# Minibinder designs against an acyl carrier protein

The target is acyl carrier protein from Pseudoteredinibacter isoporae.

Target sequence: MGLDTVELVMWVEEEFDISLSDDEASVVLTVGDLAELIANKVNEKHGKRWTYIDPLPAVIDVLVKDYGVKREKISTASRIVDDLGLD

Starting binder: SEAVRRARRLARDIRAVARRSNDPPAVIQRFIDRLKTTVRRHFTSRRARERARPLLKERLSAAMRTSSPRQRRVIRLLYRAFLRFARRAARNQ

Structure prediction before any mutation:
């Protein structure tokens, strides 16, 4: 897990006002995994009824804008490191 | 420029702490305390932070490639602390 993923996790924590442990973050492989983790943490902390669909647009946007990932390469099955090139 | 020089120095200091990752947690905590002051003192402007962060990231990423798993964990922890302090400093401006 490289420094791109450190940045992404911290962006998630600030954007959604949640906390992610290193252990929680370390099991995230795909964009869908991250979106599901975010939804679960938001529901736990903020009492919402999110599914992975709710945070997904914001996650896609940050990957495109901040990491230069082409939008057409991003699906829920996309592996953040192996497919999208974050380190 | 000063931002570049400060980023290079910080990268060197973080690498040095990571190489001593077998030290008690108190050593790492003392560095984190100093890091807060360093960020507040030398990375206060948006422009300085925007110039410094990519250089710091580049140098720490290079160091990660030659580091043990334990050293990489320390580097990630300290980079996260830097980002947290930089965001806090930005909000207080």
């Amino acid at each position: 897990m490289g420094l791109d993923t450190v940045e992404l996790v911290m962006w998630v924590e600030e954007e959604f006002d949640i906390s992610l442990s290193d252990d929680e973050a370390s099991v995230v492989l795909t964009v869908g995994d991250l979106a599901e983790l975010i939804a679960n943490k938001v529901n736990e902390k903020h009492g919402k009824r999110w599914t992975y669909i709710d945070p997904l647009p914001a996650v896609i946007d940050v990957l495109v804008k901040d990491y230069g990932v082409k939008r057409e390469k991003i699906s829920t099955a996309s592996r953040i490191v192996d497919d999208l090139g974050l380190d | 420029s000063e931002a570049v020089r400060r980023a290079r120095r910080l990268a060197r200091d973080i690498r040095a702490v990571a190489r001593r990752s077998n030290d008690p947690p108190a050593v790492i905590q003392r560095f984190i305390d100093r890091l807060k002051t360093t960020v507040r003192r030398h990375f206060t402007s948006r422009r300085a932070r925007e110039r410094a962060r990519p250089l710091l990231k580049e140098r720490l990423s290079a160091a990660m490639r030659t580091s043990s798993p334990r050293q990489r964990r320390v580097i990630r922890l300290l980079y996260r602390a830097f980002l947290r302090f930089a965001r806090r400093a930005a909000r207080n401006q």

All structures and binding changes described here are computational predictions, not experimental observations.

## Arg53His + Lys57Arg + Arg76Ile

What happens when these basic binder residues change? The design scores far below the starting sequence. His53 trades a salt bridge to target Glu7 for a hydrogen bond. Arg57 still pairs with target Asp4 and Glu7 but loses lysine's packing, while Ile76 keeps target Val6 and releases Met1. Any of these losses could contribute.

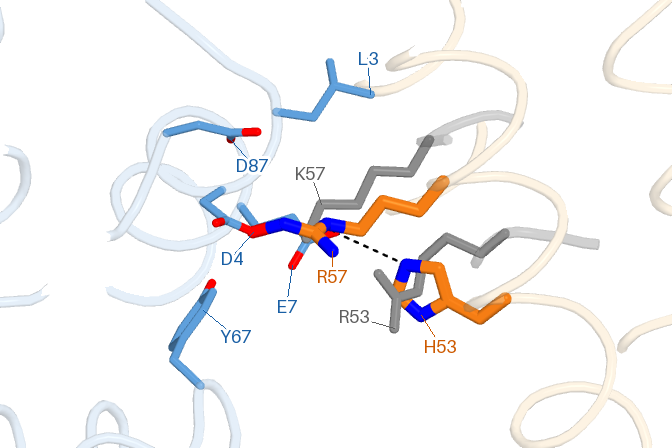
Lys57Arg and Arg53His near target Leu3, Asp4 and Glu7, with old side chains gray, new ones orange and target residues blue. Each close-up shows one of several predicted models, with close polar atoms joined by dashes; some don't hold up in repeat predictions, and the text doesn't count them.

## Leu60Gly + Leu83Pro

How do glycine and proline fare? The modelled interface deteriorates sharply, leaving no reliable pose. In the parent sequence, Leu60 grazes target Leu3, and Leu83 rests against target Glu7 and Met10. Both replacements tend to destabilize helices, a plausible cause.

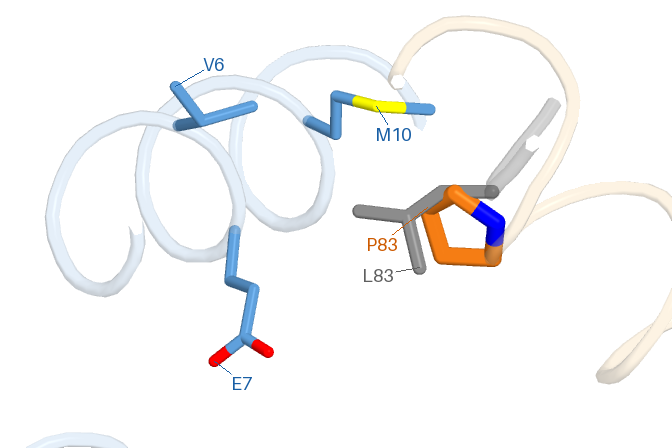
Leu83Pro, laid onto the earlier pose, beside target Val6, Glu7 and Met10.

## Ser67Ala + Arg80Tyr

What does an aromatic ring do at position 80? The design scores level with the parent sequence, which is kept. Tyr80 gives up a salt bridge to target Asp22 but covers Val6 and Met10 and hydrogen-bonds to Glu13, perhaps an even exchange. Loop position 67 makes no lasting contact.

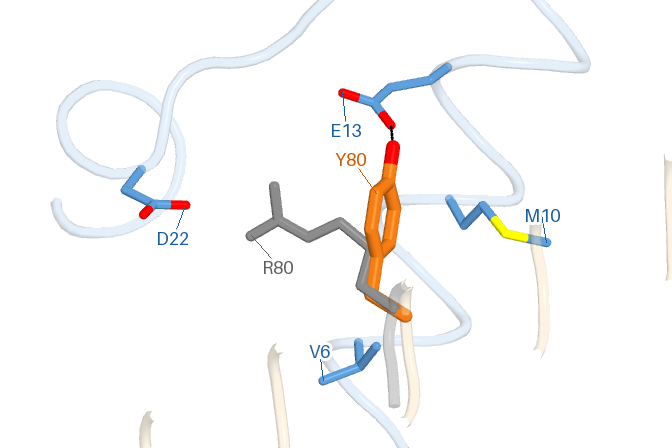
Arg80Tyr with target Val6, Met10, Glu13 and Asp22.

## Ser61Ala + Arg80Leu

And with nonpolar side chains at 61 and 80? The pair is expected to reduce affinity. Leu80 touches target Val6 but forfeits the Asp22 salt bridge, with no polar bond in return. Ala61 loses serine's faint contact with target Asp87.

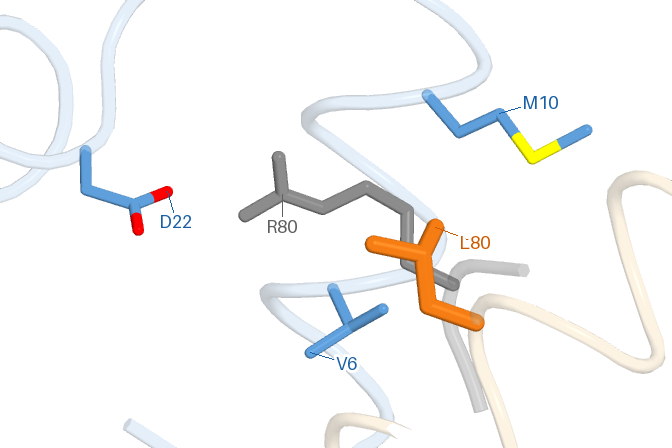
Arg80Leu with target Val6, Met10 and Asp22.

## Lys57Arg + Arg87Val

How does arginine at 57 combine with valine at 87? The design is far inferior by the score and cannot be placed confidently. The mutations replace Lys57, which bridges target Asp4 and Glu7, and Arg87, which pairs with target Glu14. Their effects cannot be separated.

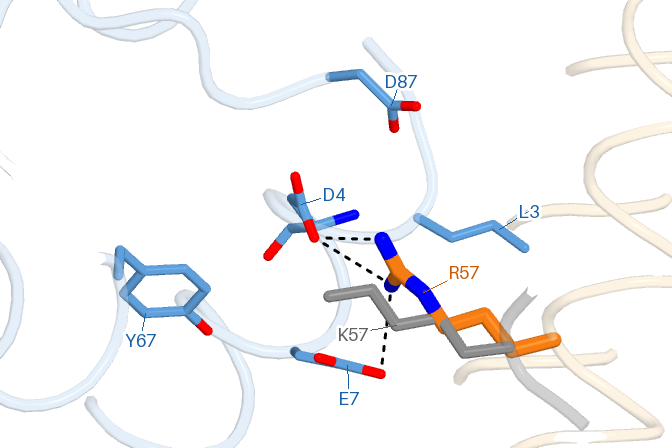
Lys57Arg near target Leu3, Asp4 and Glu7.

## Arg73Leu + Arg76Tyr

What follows from replacing these helix 4 arginines? The modelled interaction gets weaker. Tyr76 still lies against target Met1 and Val6 but loses the hydrogen bond to Met1's backbone. Position 73 has no steady contact, though shedding positive charge may lessen attraction to this acidic target.

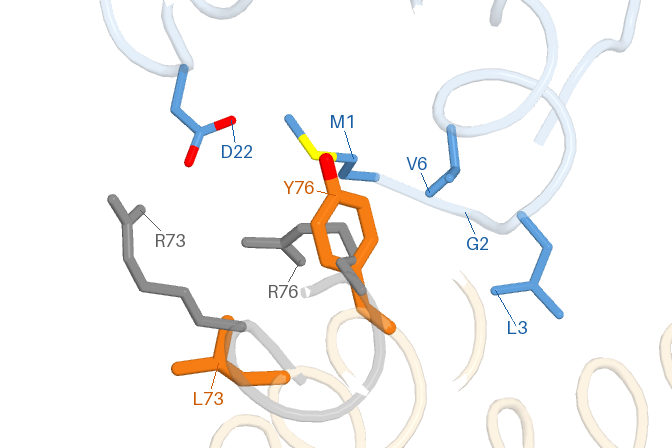
Arg76Tyr and Arg73Leu near target Met1, Gly2 and Val6.

## Arg80Tyr + Leu83Met

How does Tyr80 do alongside methionine? The design scores below the parent sequence. Tyr80 again meets target Val6, Met10 and Glu13, while Met83 keeps Met10 but loses Glu7. Since Tyr80 with Ser67Ala was neutral, Met83 is the likelier cause.

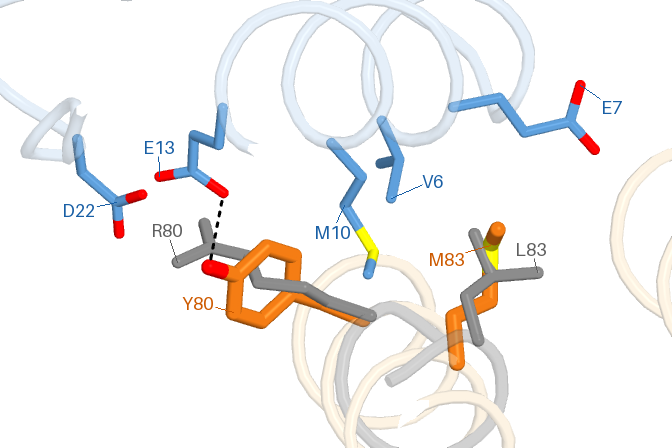
Arg80Tyr and Leu83Met with target Val6, Glu7, Met10 and Glu13.

## Arg51Glu + Ser61Arg

What comes of rearranging charge on helix 3? This is expected to enhance affinity, and the design becomes the parent sequence. Where serine scarcely reached the target, Arg61 forms salt bridges with its Asp4 and Asp87. That long, positive side chain probably explains the gain, although Glu51, which makes no steady contact, is not tested separately.

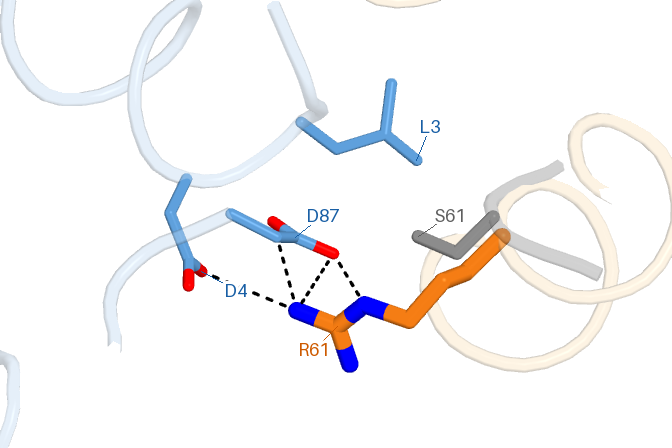
Ser61Arg with target Leu3, Asp4 and Asp87.

## Pro24Asp + Arg80Tyr + Arg87Leu

How does the new parent sequence respond to these mutations? The modelled interface improves, and all three are carried forward. Arg80 had shifted to pair with target Glu13; Tyr80 hydrogen-bonds there instead and keeps the packing on Val6 and Met10. Leu87 lies against target Glu14, giving up arginine's Met10 contacts, while binder Arg84 takes over the Glu14 salt bridge. This handover may make leucine affordable. Asp24, in a loop, has no steady contact.

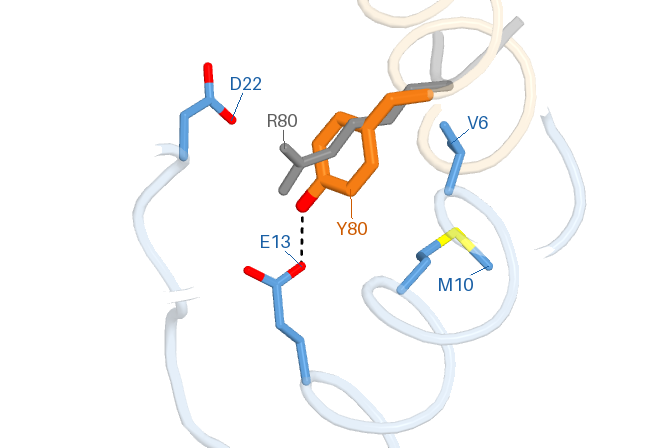
Arg80Tyr beside target Val6, Met10 and Glu13.

## Lys57Leu + Leu87His

What if 57 turns nonpolar and 87 polar? The design scores far below the parent sequence, without a dependable pose. Leucine cannot reproduce Lys57's salt bridges to target Asp4 and Glu7, a likely cost, though histidine also replaces the leucine resting on target Glu14.

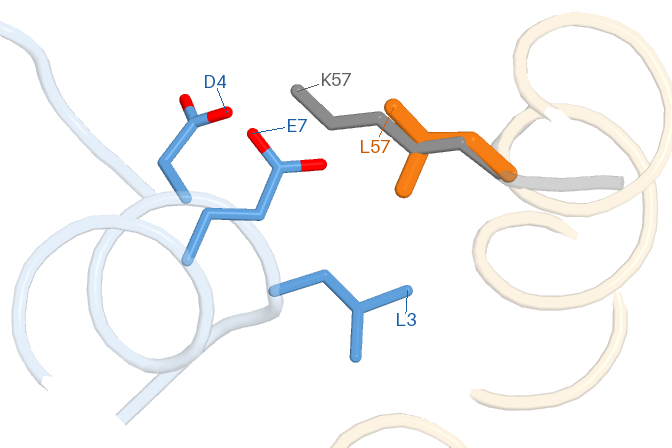
Lys57Leu with target Leu3, Asp4 and Glu7.

## Thr66Val + Tyr80Lys

How does lysine compare with tyrosine at 80? The modelled interaction weakens. Lys80 still contacts target Val6 and Met10, but the Glu13 hydrogen bond disappears, as does binder Arg84's salt bridge to target Glu14. These losses may account for the drop; position 66 has no steady contact.

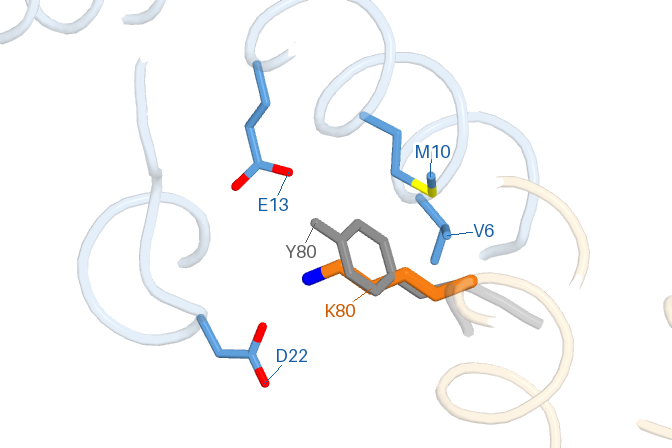
Tyr80Lys near target Val6, Met10 and Glu13.

## Arg53Lys + Tyr80Ala + Leu83Asn

What do these smaller side chains do? The design is much inferior by the score, and its pose is uncertain. Alanine and asparagine probably remove much of the hydrophobic cover over target Val6 and Met10. Lys53 keeps its charge but may not reach target Glu7 as arginine does.

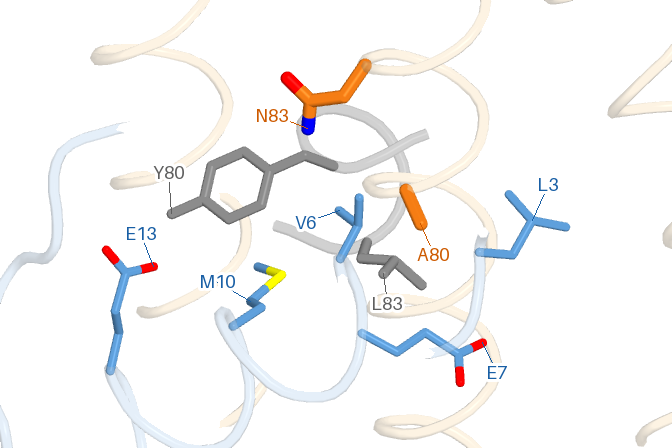
Tyr80Ala and Leu83Asn near target Val6, Glu7 and Met10.

## Arg53Tyr + Lys57Tyr

What is the effect of tyrosines on helix 3? They are expected to reduce affinity greatly. Tyr53 loses steady contact, and Tyr57 touches target Leu3 and hydrogen-bonds to Asp4. The salt bridges from both positions vanish, along with binder Arg61's to Asp4, suggesting that this acidic patch needs positive partners.

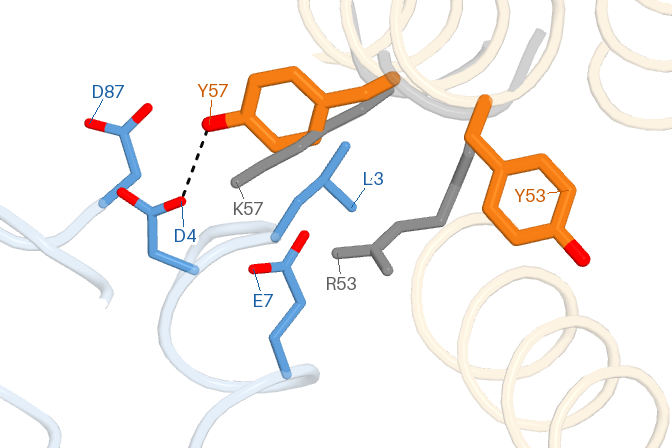
Lys57Tyr and Arg53Tyr near target Leu3, Asp4 and Glu7.

## Pro54Ile + Tyr79Leu

How do aliphatic residues fare at 54 and 79? The modelled interaction gets stronger, and both mutations are kept. Leu79 retains target Leu3 but gives up Val6 and the Glu7 hydrogen bond, so its contacts do not explain the gain. Ile54 makes no steady contact, yet removing proline may settle helix 3, where Arg53 now hydrogen-bonds to the backbone of target Asp66.

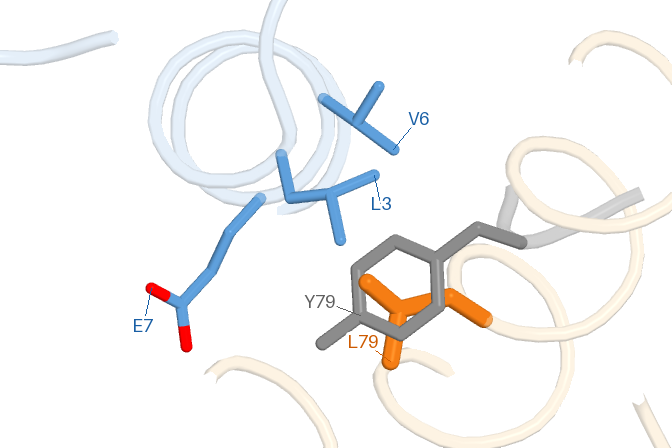
Tyr79Leu with target Leu3, Val6 and Glu7.

## Lys57Arg + Leu87Phe

What about larger residues at 57 and 87? The modelled interface deteriorates severely, with no trustworthy pose. Phenylalanine replaces a leucine now fitted against target Met10 and Glu14. Arginine preserves Lys57's charge but perhaps not its fit at target Asp4 and Glu7: every design containing Arg57 scores poorly, though always with other mutations.

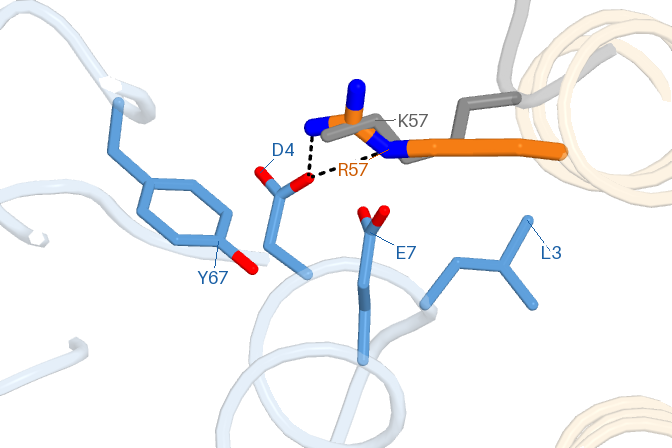
Lys57Arg beside target Asp4, Glu7 and Tyr67.

## Leu60Arg + Arg84Leu + Leu87His

What does this reshuffling of charged and nonpolar residues bring? The design scores far below the parent sequence and has no well-defined pose. Arg84 and Leu87 both lay against target Met10 and Glu14, so replacing them may disrupt that patch. Arg60 also puts charge where leucine brushed target Leu3.

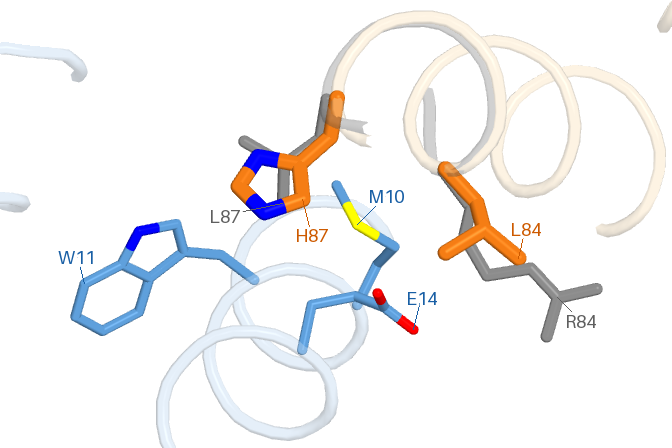
Leu87His and Arg84Leu, laid onto the earlier pose, near target Met10, Trp11 and Glu14.

## What the target wants

The best design carries Pro24Asp + Arg51Glu + Pro54Ile + Ser61Arg + Tyr79Leu + Arg80Tyr + Arg87Leu. It scores far above the starting binder, with a confidently predicted interface.

Final binder: SEAVRRARRLARDIRAVARRSNDDPAVIQRFIDRLKTTVRRHFTSRRAREEARILLKERLRAAMRTSSPRQRRVIRLLLYAFLRFALRAARNQ

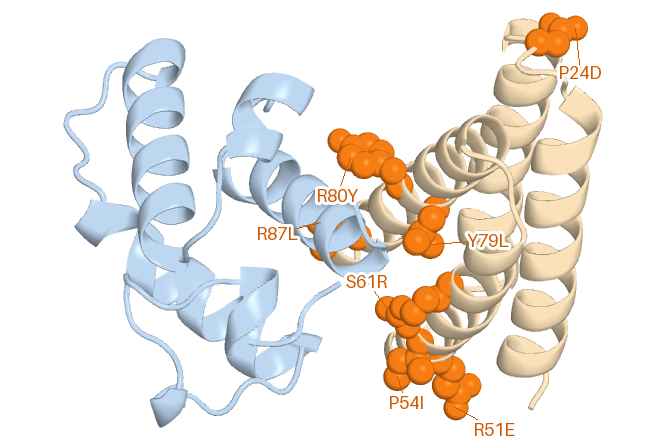
The final complex, with the target pale blue, the binder pale orange and mutated side chains as orange spheres.

The predictions favor positive side chains on binder helix 3: Arg53, Lys57 and Arg61, facing target Glu7, Asp4 and Asp87. On helix 4 they favor leucines at 79, 83 and 87, against target Leu3, Glu7, Met10 and Glu14, with Tyr80 covering Val6 and Met10 and bonding to Glu13. Binder Arg76 and Arg84 add packing, while Arg88 and Arg91 pair with target Glu14 and Glu15.

The modelled results argue against replacing Lys57, even with arginine, neutralizing position 53, stripping bulk from 80 and 83, or putting glycine or proline into the binding helices. Because mutations always came in groups, these preferences for single positions remain inferences.